# Shaping a minibinder for a MarR family regulator

Target, a MarR family transcriptional regulator from Andreprevotia: MDMKKPDFTQRFGFLVNDVARLHGRRFDQRVREIGLTRAQCRVLGTLYMRDGQSQAALAELLEQTPMAIARMTDRMEAAGWLRREPHPDDRRIKLLFLNDAAEGALREAMRIGDSVQAEALAGLSDDETSQLLALLQKARTNLAQLERPEYVPPDD

Starting minibinder, 94 residues: RSIRKLLFFFAFVYPNPNNKRALELFKEMLVEILRDNGVTVSPSEIVRDEEVFRRLRDILIEELFRFIEEEGIDFSSPEVARSIIDEILSRVRR

This is the structural model for those sequences.
Amino acid sequence: MDMKKPDFTQRFGFLVNDVARLHGRRFDQRVREIGLTRAQCRVLGTLYMRDGQSQAALAELLEQTPMAIARMTDRMEAAGWLRREPHPDDRRIKLLFLNDAAEGALREAMRIGDSVQAEALAGLSDDETSQLLALLQKARTNLAQLERPEYVPPDD
Amino acid sequence: RSIRKLLFFFAFVYPNPNNKRALELFKEMLVEILRDNGVTVSPSEIVRDEEVFRRLRDILIEELFRFIEEEGIDFSSPEVARSIIDEILSRVRR
């Protein structure tokens, strides 16, 4: 069955969302080869930046439900990526810590990201790539400005 | 406190600016980087003090170049690397 190209393929919003979806699917396929999902990479990255987070803190940081984080971190513990230790002040709270293998997994996930980017940008020159990223950054800035609260810092 | 922790966090998490918990963690890391480079400040001083912000930017750029050299990470150019640092810091000044 042939998939017809939507009428909106030249619209900025459609194109950005579709590229992001395809990029994400490719990244997900590649990281599964090393035993990780994208969501698990986010947990590893958070704990790599600051170890010893509770499941509640991770759920808040990663905008996931407590149940989703609990199931995900259970699987990650079983796979050897992290371990749980009781909080020194409240043993009902479990803190999550990275195991030694986690840094290597994060490095490989970064390499996979670079590889997927290279696949997505195949055929572009260095100048074309730089221009594309700069133009996307301008669009991002335009949209991000619309989300700011009405607070203006004293000096920028 | 290496730039590596910040880059991995940014690469995989990229905090939503409305997620106050993620922004707080990000600012704590920046304070630690400054302290490791001899500058002791609060998170509010990073936002409000132009000299502190300039110092932070210079430190992060230097750390990123050193990290690239040591690790062989493929950042396409010095301009792209500086743009990455400026993007990271935009979370602080907004």
């Amino acid at each position: 069955m042939d998939m017809k190209k939507p009428d909106f393929t030249q619209r900025f919003g459609f194109l950005v969302n579709d590229v992001a979806r395809l990029h994400g699917r490719r990244f997900d396929q590649r990281v599964r080869e090393i035993g990780l999902t994208r969501a698990q990479c986010r947990v590893l990255g958070t704990l790599y930046m600051r170890d010893g987070q509770s499941q509640a803190a991770l759920a808040e940081l990663l905008e996931q439900t407590p149940m989703a984080i609990a199931r995900m971190t259970d699987r990650m513990e079983a796979a050897g990526w992290l371990r749980r230790e009781p909080h020194p002040d409240d043993r009902r709270i479990k803190l999550l810590f990275l195991n030694d293998a986690a840094e290597g997994a994060l490095r490989e996930a970064m390499r996979i990201g670079d590889s997927v980017q290279a696949e997505a940008l195949a055929g572009l020159s260095d100048d074309e790539t730089s221009q594309l990223l700069a133009l996307l950054q301008k669009a991002r800035t335009n949209l991000a400005q619309l989300e700011r609260p009405e607070y203006v810092p004293p000096d920028d | 406190r290496s730039i590596r922790k910040l880059l991995f966090f940014f690469a995989f998490v990229y905090p939503n600016p409305n997620n106050k918990r993620a922004l707080e963690l990000f600012k704590e890391m920046l304070v630690e980087i400054l302290r490791d480079n001899g500058v002791t400040v609060s998170p509010s001083e990073i936002v409000r003090d132009e000299e502190v912000f300039r110092r932070l930017r210079d430190i992060l750029i230097e750390e990123l170049f050193r990290f690239i050299e040591e690790e062989g990470i493929d950042f396409s150019s010095p301009e792209v690397a500086r743009s990455i640092i400026d993007e990271i810091l935009s979370r602080v000044r907004r």

The site is mostly helical. Binder helix 1 lies against target Y48, M49, L106 and M110, while helix 2 meets target M49, R50 and L61. Charged target residues, including R50, E103, R107 and R140, supply salt bridges.

Every statement about binding here derives from a prediction of the interface, with structures and outcomes computed rather than measured. Each mutant is made from and compared with the template, the best design so far.

## 1. A11M

Q: What does A11M, in helix 1, do to the starting design?

A: Predicted affinity increases greatly, and this mutant becomes the template. Both alanine and methionine contact target M110. The longer, flexible side chain probably fills the space beside that hydrophobic residue more completely, burying more surface without needing a new partner.

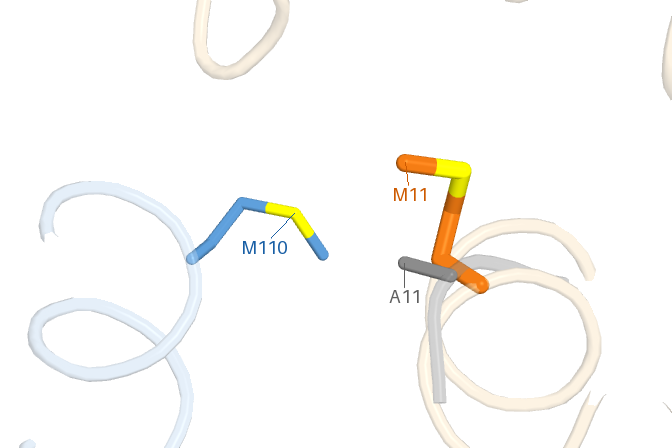
A11M is shown with target M110, the old side chain in gray, the new in orange and the target residue in blue. The close-ups each come from a single predicted structure, whose polar contacts are dashed; the text goes by what most predictions agree on, which may be fewer bonds.

## 2. K5L+R48N+F75D

Q: How does K5L+R48N+F75D fare, with replacements in helix 1, helix 3 and a loop?

A: It ranks far worse, so the template stays. Binder K5 had rested against target Y48 and M49, binder F75 against target M110, and binder R48 had grazed target D156. None of the new residues keeps a lasting contact. The pose shifts, parting binder R4 from target E103 and binder F8 from target Y48. Lost packing at positions 5 and 75 is a plausible cause, though their effects cannot be separated.

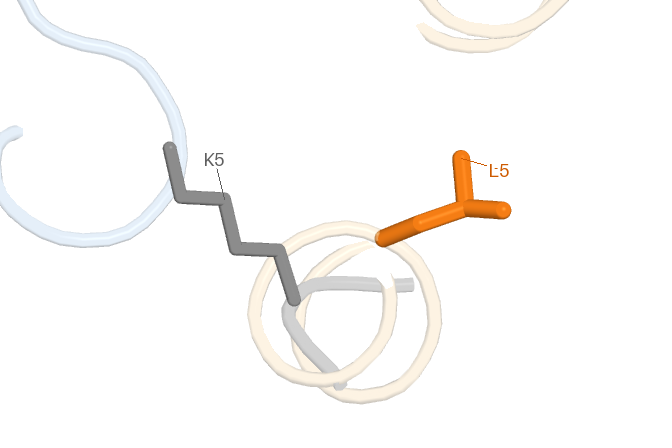
K5L is shown with the old binder laid onto the new pose and no target residue near enough to draw.

## 3. T40E

Q: What follows from adding a negative charge to a loop with T40E?

A: Predicted binding is essentially unchanged, and the template is kept. Neither threonine nor glutamate engages the target consistently, which probably explains the indifference.

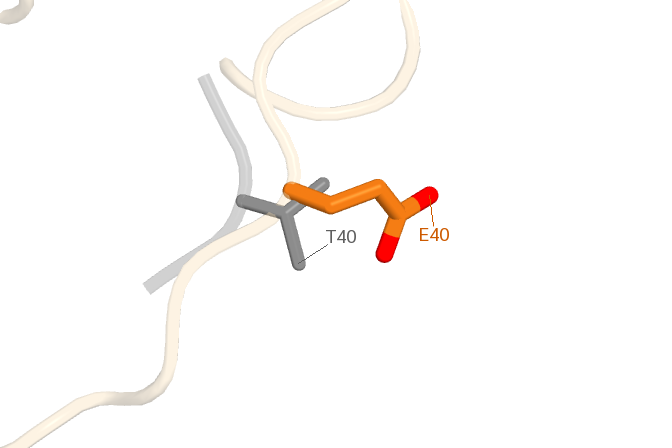
T40E is shown with no target residue near enough to draw.

## 4. I73Y

Q: How does the loop replacement I73Y compare with the template?

A: Predicted binding is much weaker, and the mutant is set aside. Isoleucine has no regular target partner, while tyrosine just brushes target D114. Binder S83 gains a hydrogen bond to target Q137. These small changes do not explain so large a drop.

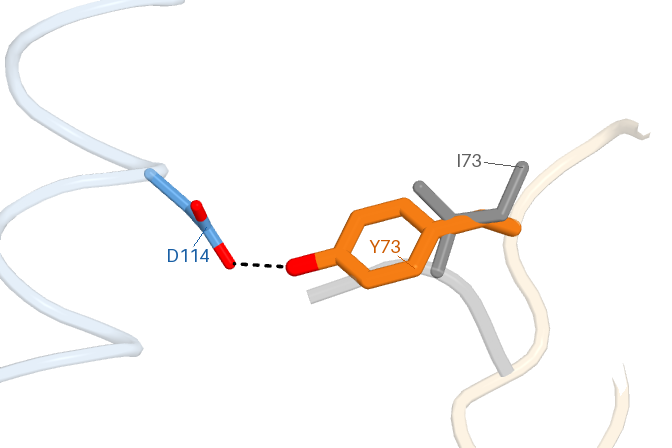
I73Y is shown near target D114, with the old binder laid onto the new pose.

## 5. F8Y+I73Y+D74S

Q: What happens when that replacement has company, in F8Y+I73Y+D74S?

A: The mutant ranks better, and all three replacements join A11M in the template. In helix 1, Y8 keeps the phenylalanine's contacts with target Y48, L106, R107 and M110. In the loop, Y73 now lies against target M110, and S74 trades the aspartate's salt bridge to target R107 for backbone and side-chain hydrogen bonds to target D114.

Binder L7 also reaches target M110, and binder E71 forms a salt bridge and a backbone hydrogen bond with target R111, while some packing against target M49 and L62 is lost. Since I73Y alone ranks far worse, its companions may help the loop settle differently, but no single replacement can take the credit.

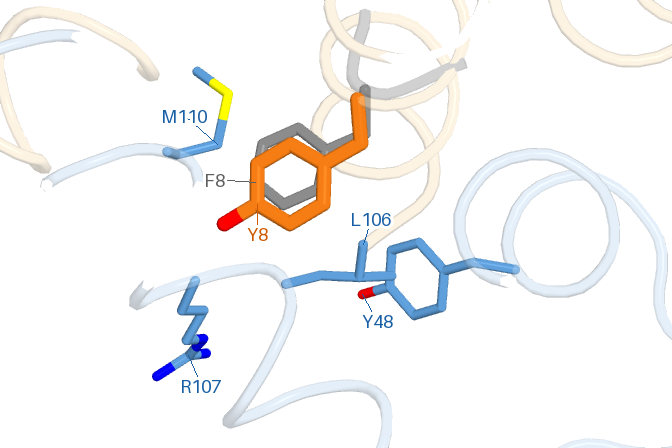
F8Y is shown among target Y48, L106, R107 and M110.

## 6. E28K

Q: What does reversing a helix 2 charge with E28K do?

A: Predicted affinity holds about level, and the template stays. The glutamate's salt bridge to target R50 gives way to a glancing lysine contact, and binder E71 loses its bridge to target R111. Neither pairing seems essential, perhaps because water competes well for these charges.

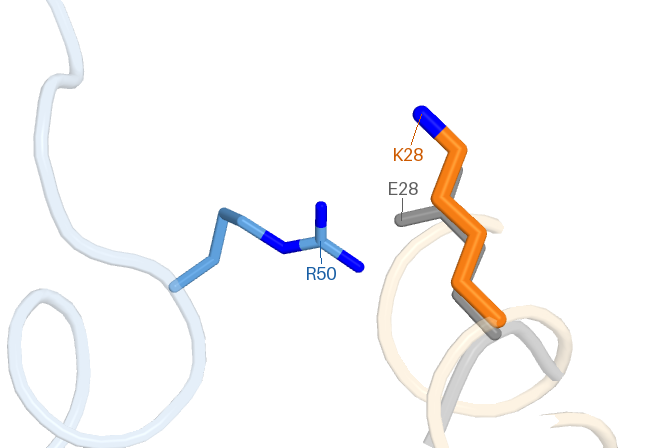
E28K is shown beside target R50.

## 7. R4E+E28W+E87V

Q: How does R4E+E28W+E87V, spanning helices 1, 2 and 5, affect the complex?

A: It is predicted to destabilize the complex and is not kept. Binder R4 had paired with target E103 while sitting near the like charge of target R107. E4 instead pairs with R107 and hydrogen bonds to target Y48. Binder W28 and V87 replace salt bridges to target R50 and R140, respectively, with packing. The lost pairings may outweigh the new one, but the cause is not isolated.

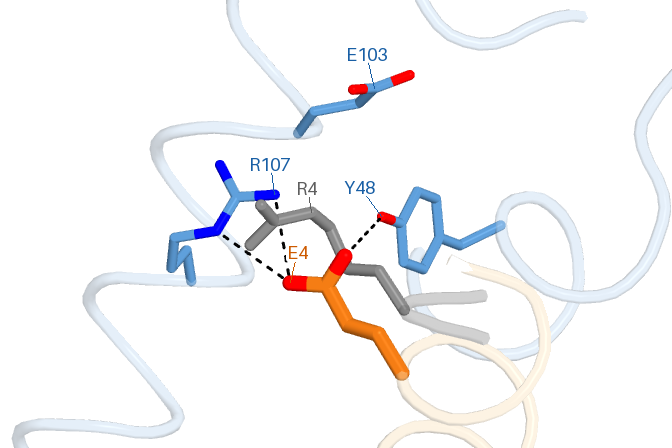
R4E is shown with target Y48, E103 and R107.

## 8. A22N

Q: What is the effect of A22N, a larger, polar residue in helix 2?

A: Predicted affinity decreases sharply, so alanine stays. Alanine only skims target L61, whereas asparagine hydrogen bonds to its backbone. However, binder N19 loses its own bond to that backbone, binder F9 loses contact with L61, and binder R4 loses its bridge to target E103. The new bond appears to displace a better arrangement.

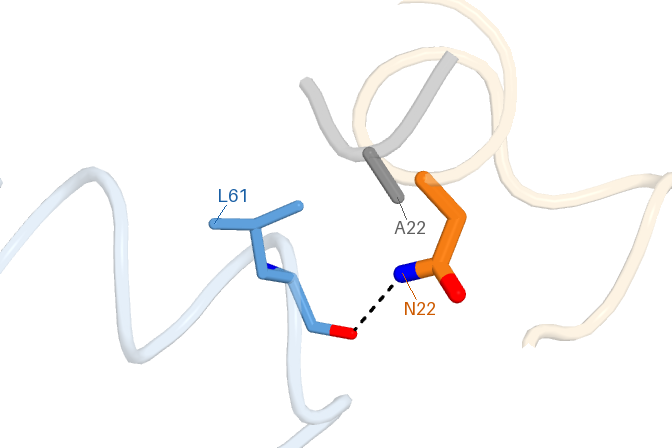
A22N is shown beside target L61.

## 9. K5E

Q: Where does the helix 1 charge reversal K5E rank?

A: It ranks far worse, leaving the template in place. Lysine lies along target Y48 and M49, but glutamate keeps only Y48. Binder F9 and N19 also lose packing against target L61, and binder R1 gains a hydrogen bond to the target M49 backbone while nearing the like charge of target R50. Lysine's long hydrocarbon stem may matter here, consistent with the shorter leucine losing these contacts in mutant 2.

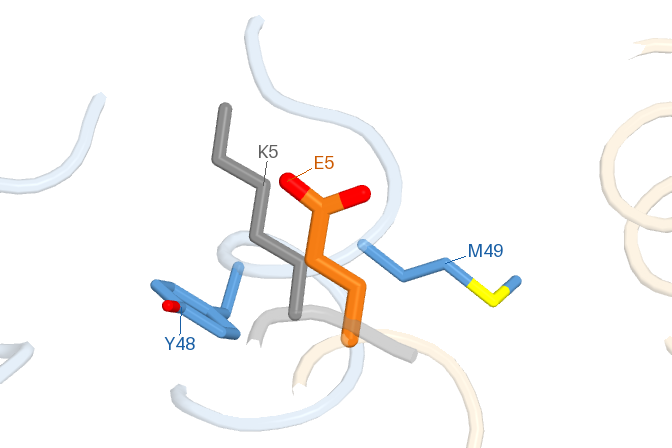
K5E is shown with target Y48 and M49.

## 10. L7Q+R21Y+F75Y

Q: What comes of L7Q+R21Y+F75Y, in helix 1, helix 2 and a loop?

A: Predicted binding is far weaker, and the template stands. In the template, binder L7 contacts target M110, binder R21 lies against target A57 and L61 while pairing with E60, and binder F75 grazes target M110 and D114. The mutant cannot be placed reliably on the target, so its contacts offer no explanation.

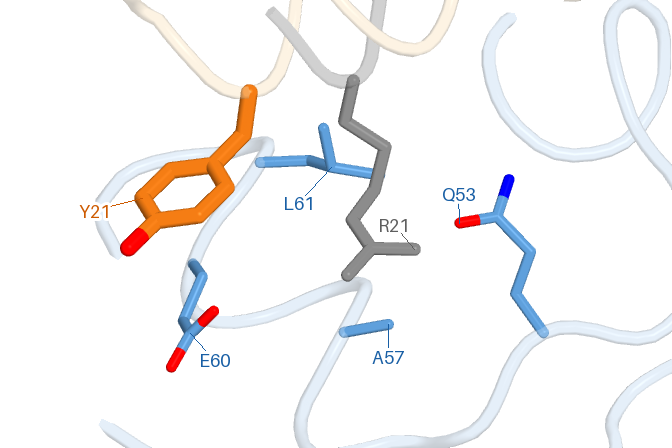
R21Y is shown with target Q53, A57, E60 and L61.

## 11. F9H+Y73F+E87D

Q: How does F9H+Y73F+E87D, in helix 1, a loop and helix 5, compare?

A: It is predicted to destabilize the complex strongly and is dropped. Binder F9 spans target T46, M49 and L61, whereas H9 meets G45, T46 and M49 but misses L61. Binder F73 adds target R111 and D114 to its M110 contact, and binder D87 preserves the bridge to target R140. The smaller, more polar ring at position 9 is a reasonable suspect, though it is not tested alone.

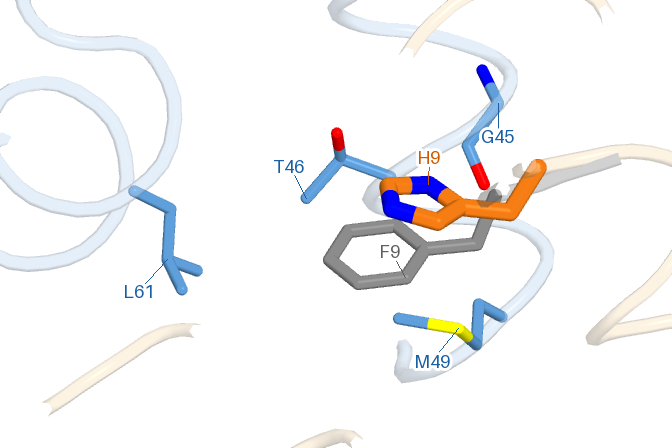
F9H is shown with target G45, T46, M49 and L61.

## 12. E28L

Q: What happens when E28L makes this helix 2 position hydrophobic?

A: The mutant ranks about the same, and E28 is retained. Leucine gives up the bridge to target R50 and finds no stable partner. Together with E28K, this suggests that the bridge contributes little.

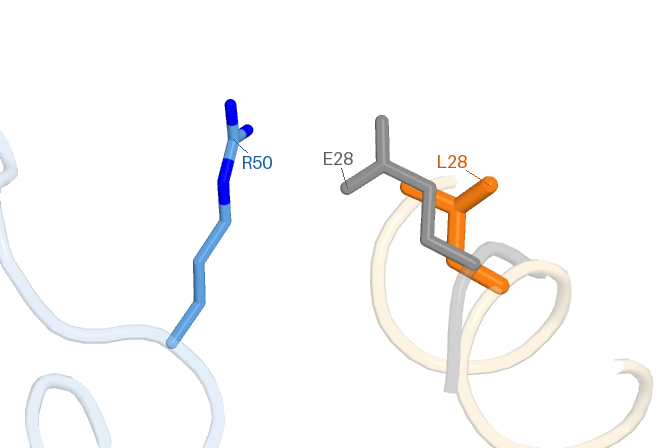
E28L is shown near target R50.

## 13. F12Y

Q: What does adding a hydroxyl in helix 1 with F12Y do?

A: Predicted affinity decreases greatly, so phenylalanine remains. Tyrosine keeps the contacts with target L106, A109 and M110, reaches target C41, and hydrogen bonds to the backbone of L106 and M110. Elsewhere, binder Y8 loses target R107, and binder F9 and N19 lose packing against target L61. Fitting a hydroxyl into this nonpolar spot probably carries a cost in shed water and disturbs the wider fit.

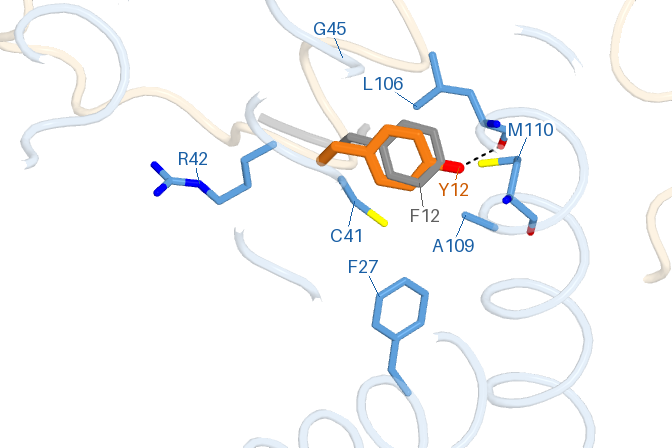
F12Y is shown among target residues including C41, L106, A109 and M110.

## 14. F9L+E28S+E87Q

Q: How does F9L+E28S+E87Q, across helices 1, 2 and 5, fare?

A: It ranks far worse, and the template is unchanged. Binder L9 retains target M49 but loses T46 and L61. Binder S28 hydrogen bonds to target R50 and binder Q87 scarcely reaches target R140, each in place of a salt bridge. Since position 28 tolerates other replacements, position 9 or 87 is the likelier cause.

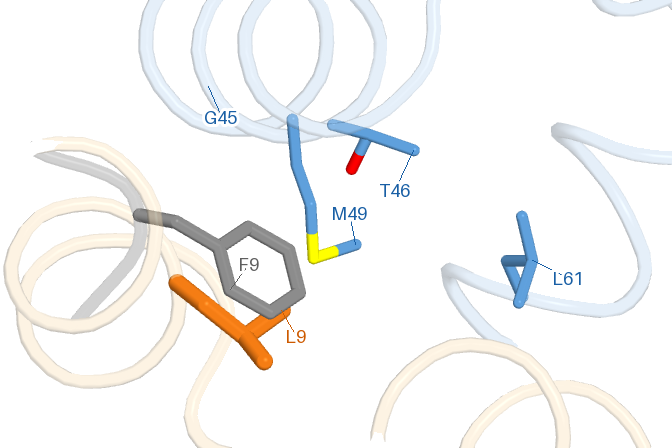
F9L is shown with target G45, T46, M49 and L61.

## 15. F9I

Q: What is the effect of F9I alone in helix 1?

A: Predicted binding is much weaker, and F9 stays. Like leucine, isoleucine holds target M49 but not T46 or L61, and binder F12 also loses target M110. Hydrophobicity alone seems insufficient. Histidine, leucine and isoleucine all miss L61, suggesting that this position needs the reach of a broad, nonpolar ring.

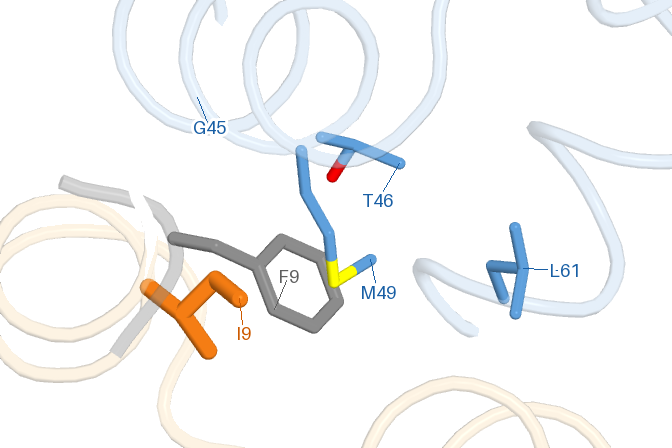
F9I is shown with target G45, T46, M49 and L61.

## 16. R21E

Q: What follows from the helix 2 charge reversal R21E?

A: Predicted affinity hardly moves, and the template keeps arginine. Glutamate loses the contact with target A57 and turns the bridge to target E60 into a meeting of like charges, yet still rests against E60 and L61. Packing may count for more than charge here.

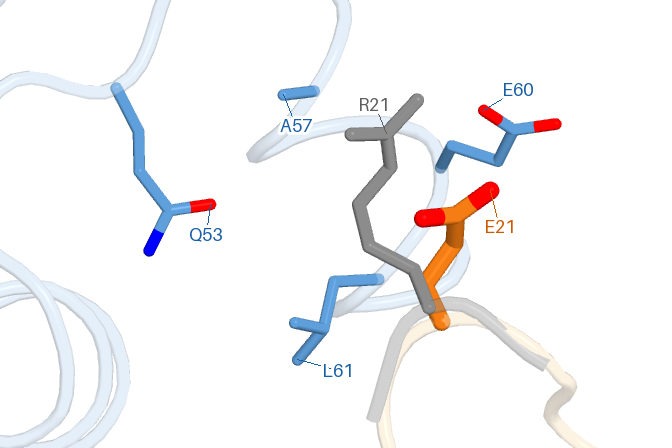
R21E is shown with target Q53, A57, E60 and L61.

## The best design and what the target favors

The best design is mutant 5, which carries F8Y+A11M+I73Y+D74S and ranks far better than the start, with a confidently predicted interface.

Final sequence: RSIRKLLYFFMFVYPNPNNKRALELFKEMLVEILRDNGVTVSPSEIVRDEEVFRRLRDILIEELFRFIEEEGYSFSSPEVARSIIDEILSRVRR

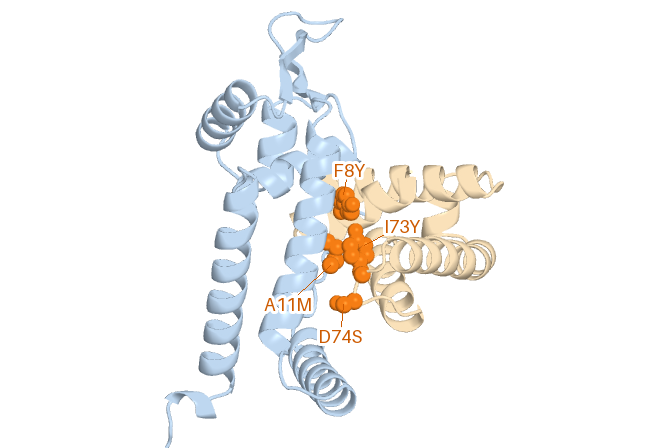
The final complex is shown with the target in pale blue, the binder in pale orange and the side chains that differ from the start as orange spheres.

The predictions favor a binder whose helix 1 covers two largely hydrophobic target patches. Around target L106 and M110, they favor methionine at binder position 11, phenylalanine at 12 and an aromatic ring at 8. Around target Y48, M49 and L61, they favor a long lysine at binder position 5 and phenylalanine at 9, with a small alanine at 22 that leaves binder N19 free to bond to the target backbone. Binder Y73 and S74 reach target M110 and D114, and are supported only as a set with Y8.

Charge appears flexible at binder positions 21, 28 and 40, while R4 and E87 are prudent to keep, though neither is tested alone. The predictions argue against glutamate at 5, smaller side chains at 9, a hydroxyl on the ring at 12, asparagine at 22 and tyrosine at 73 on its own. On this surface, they favor preserving broad nonpolar packing over adding a hydrogen bond that disturbs it.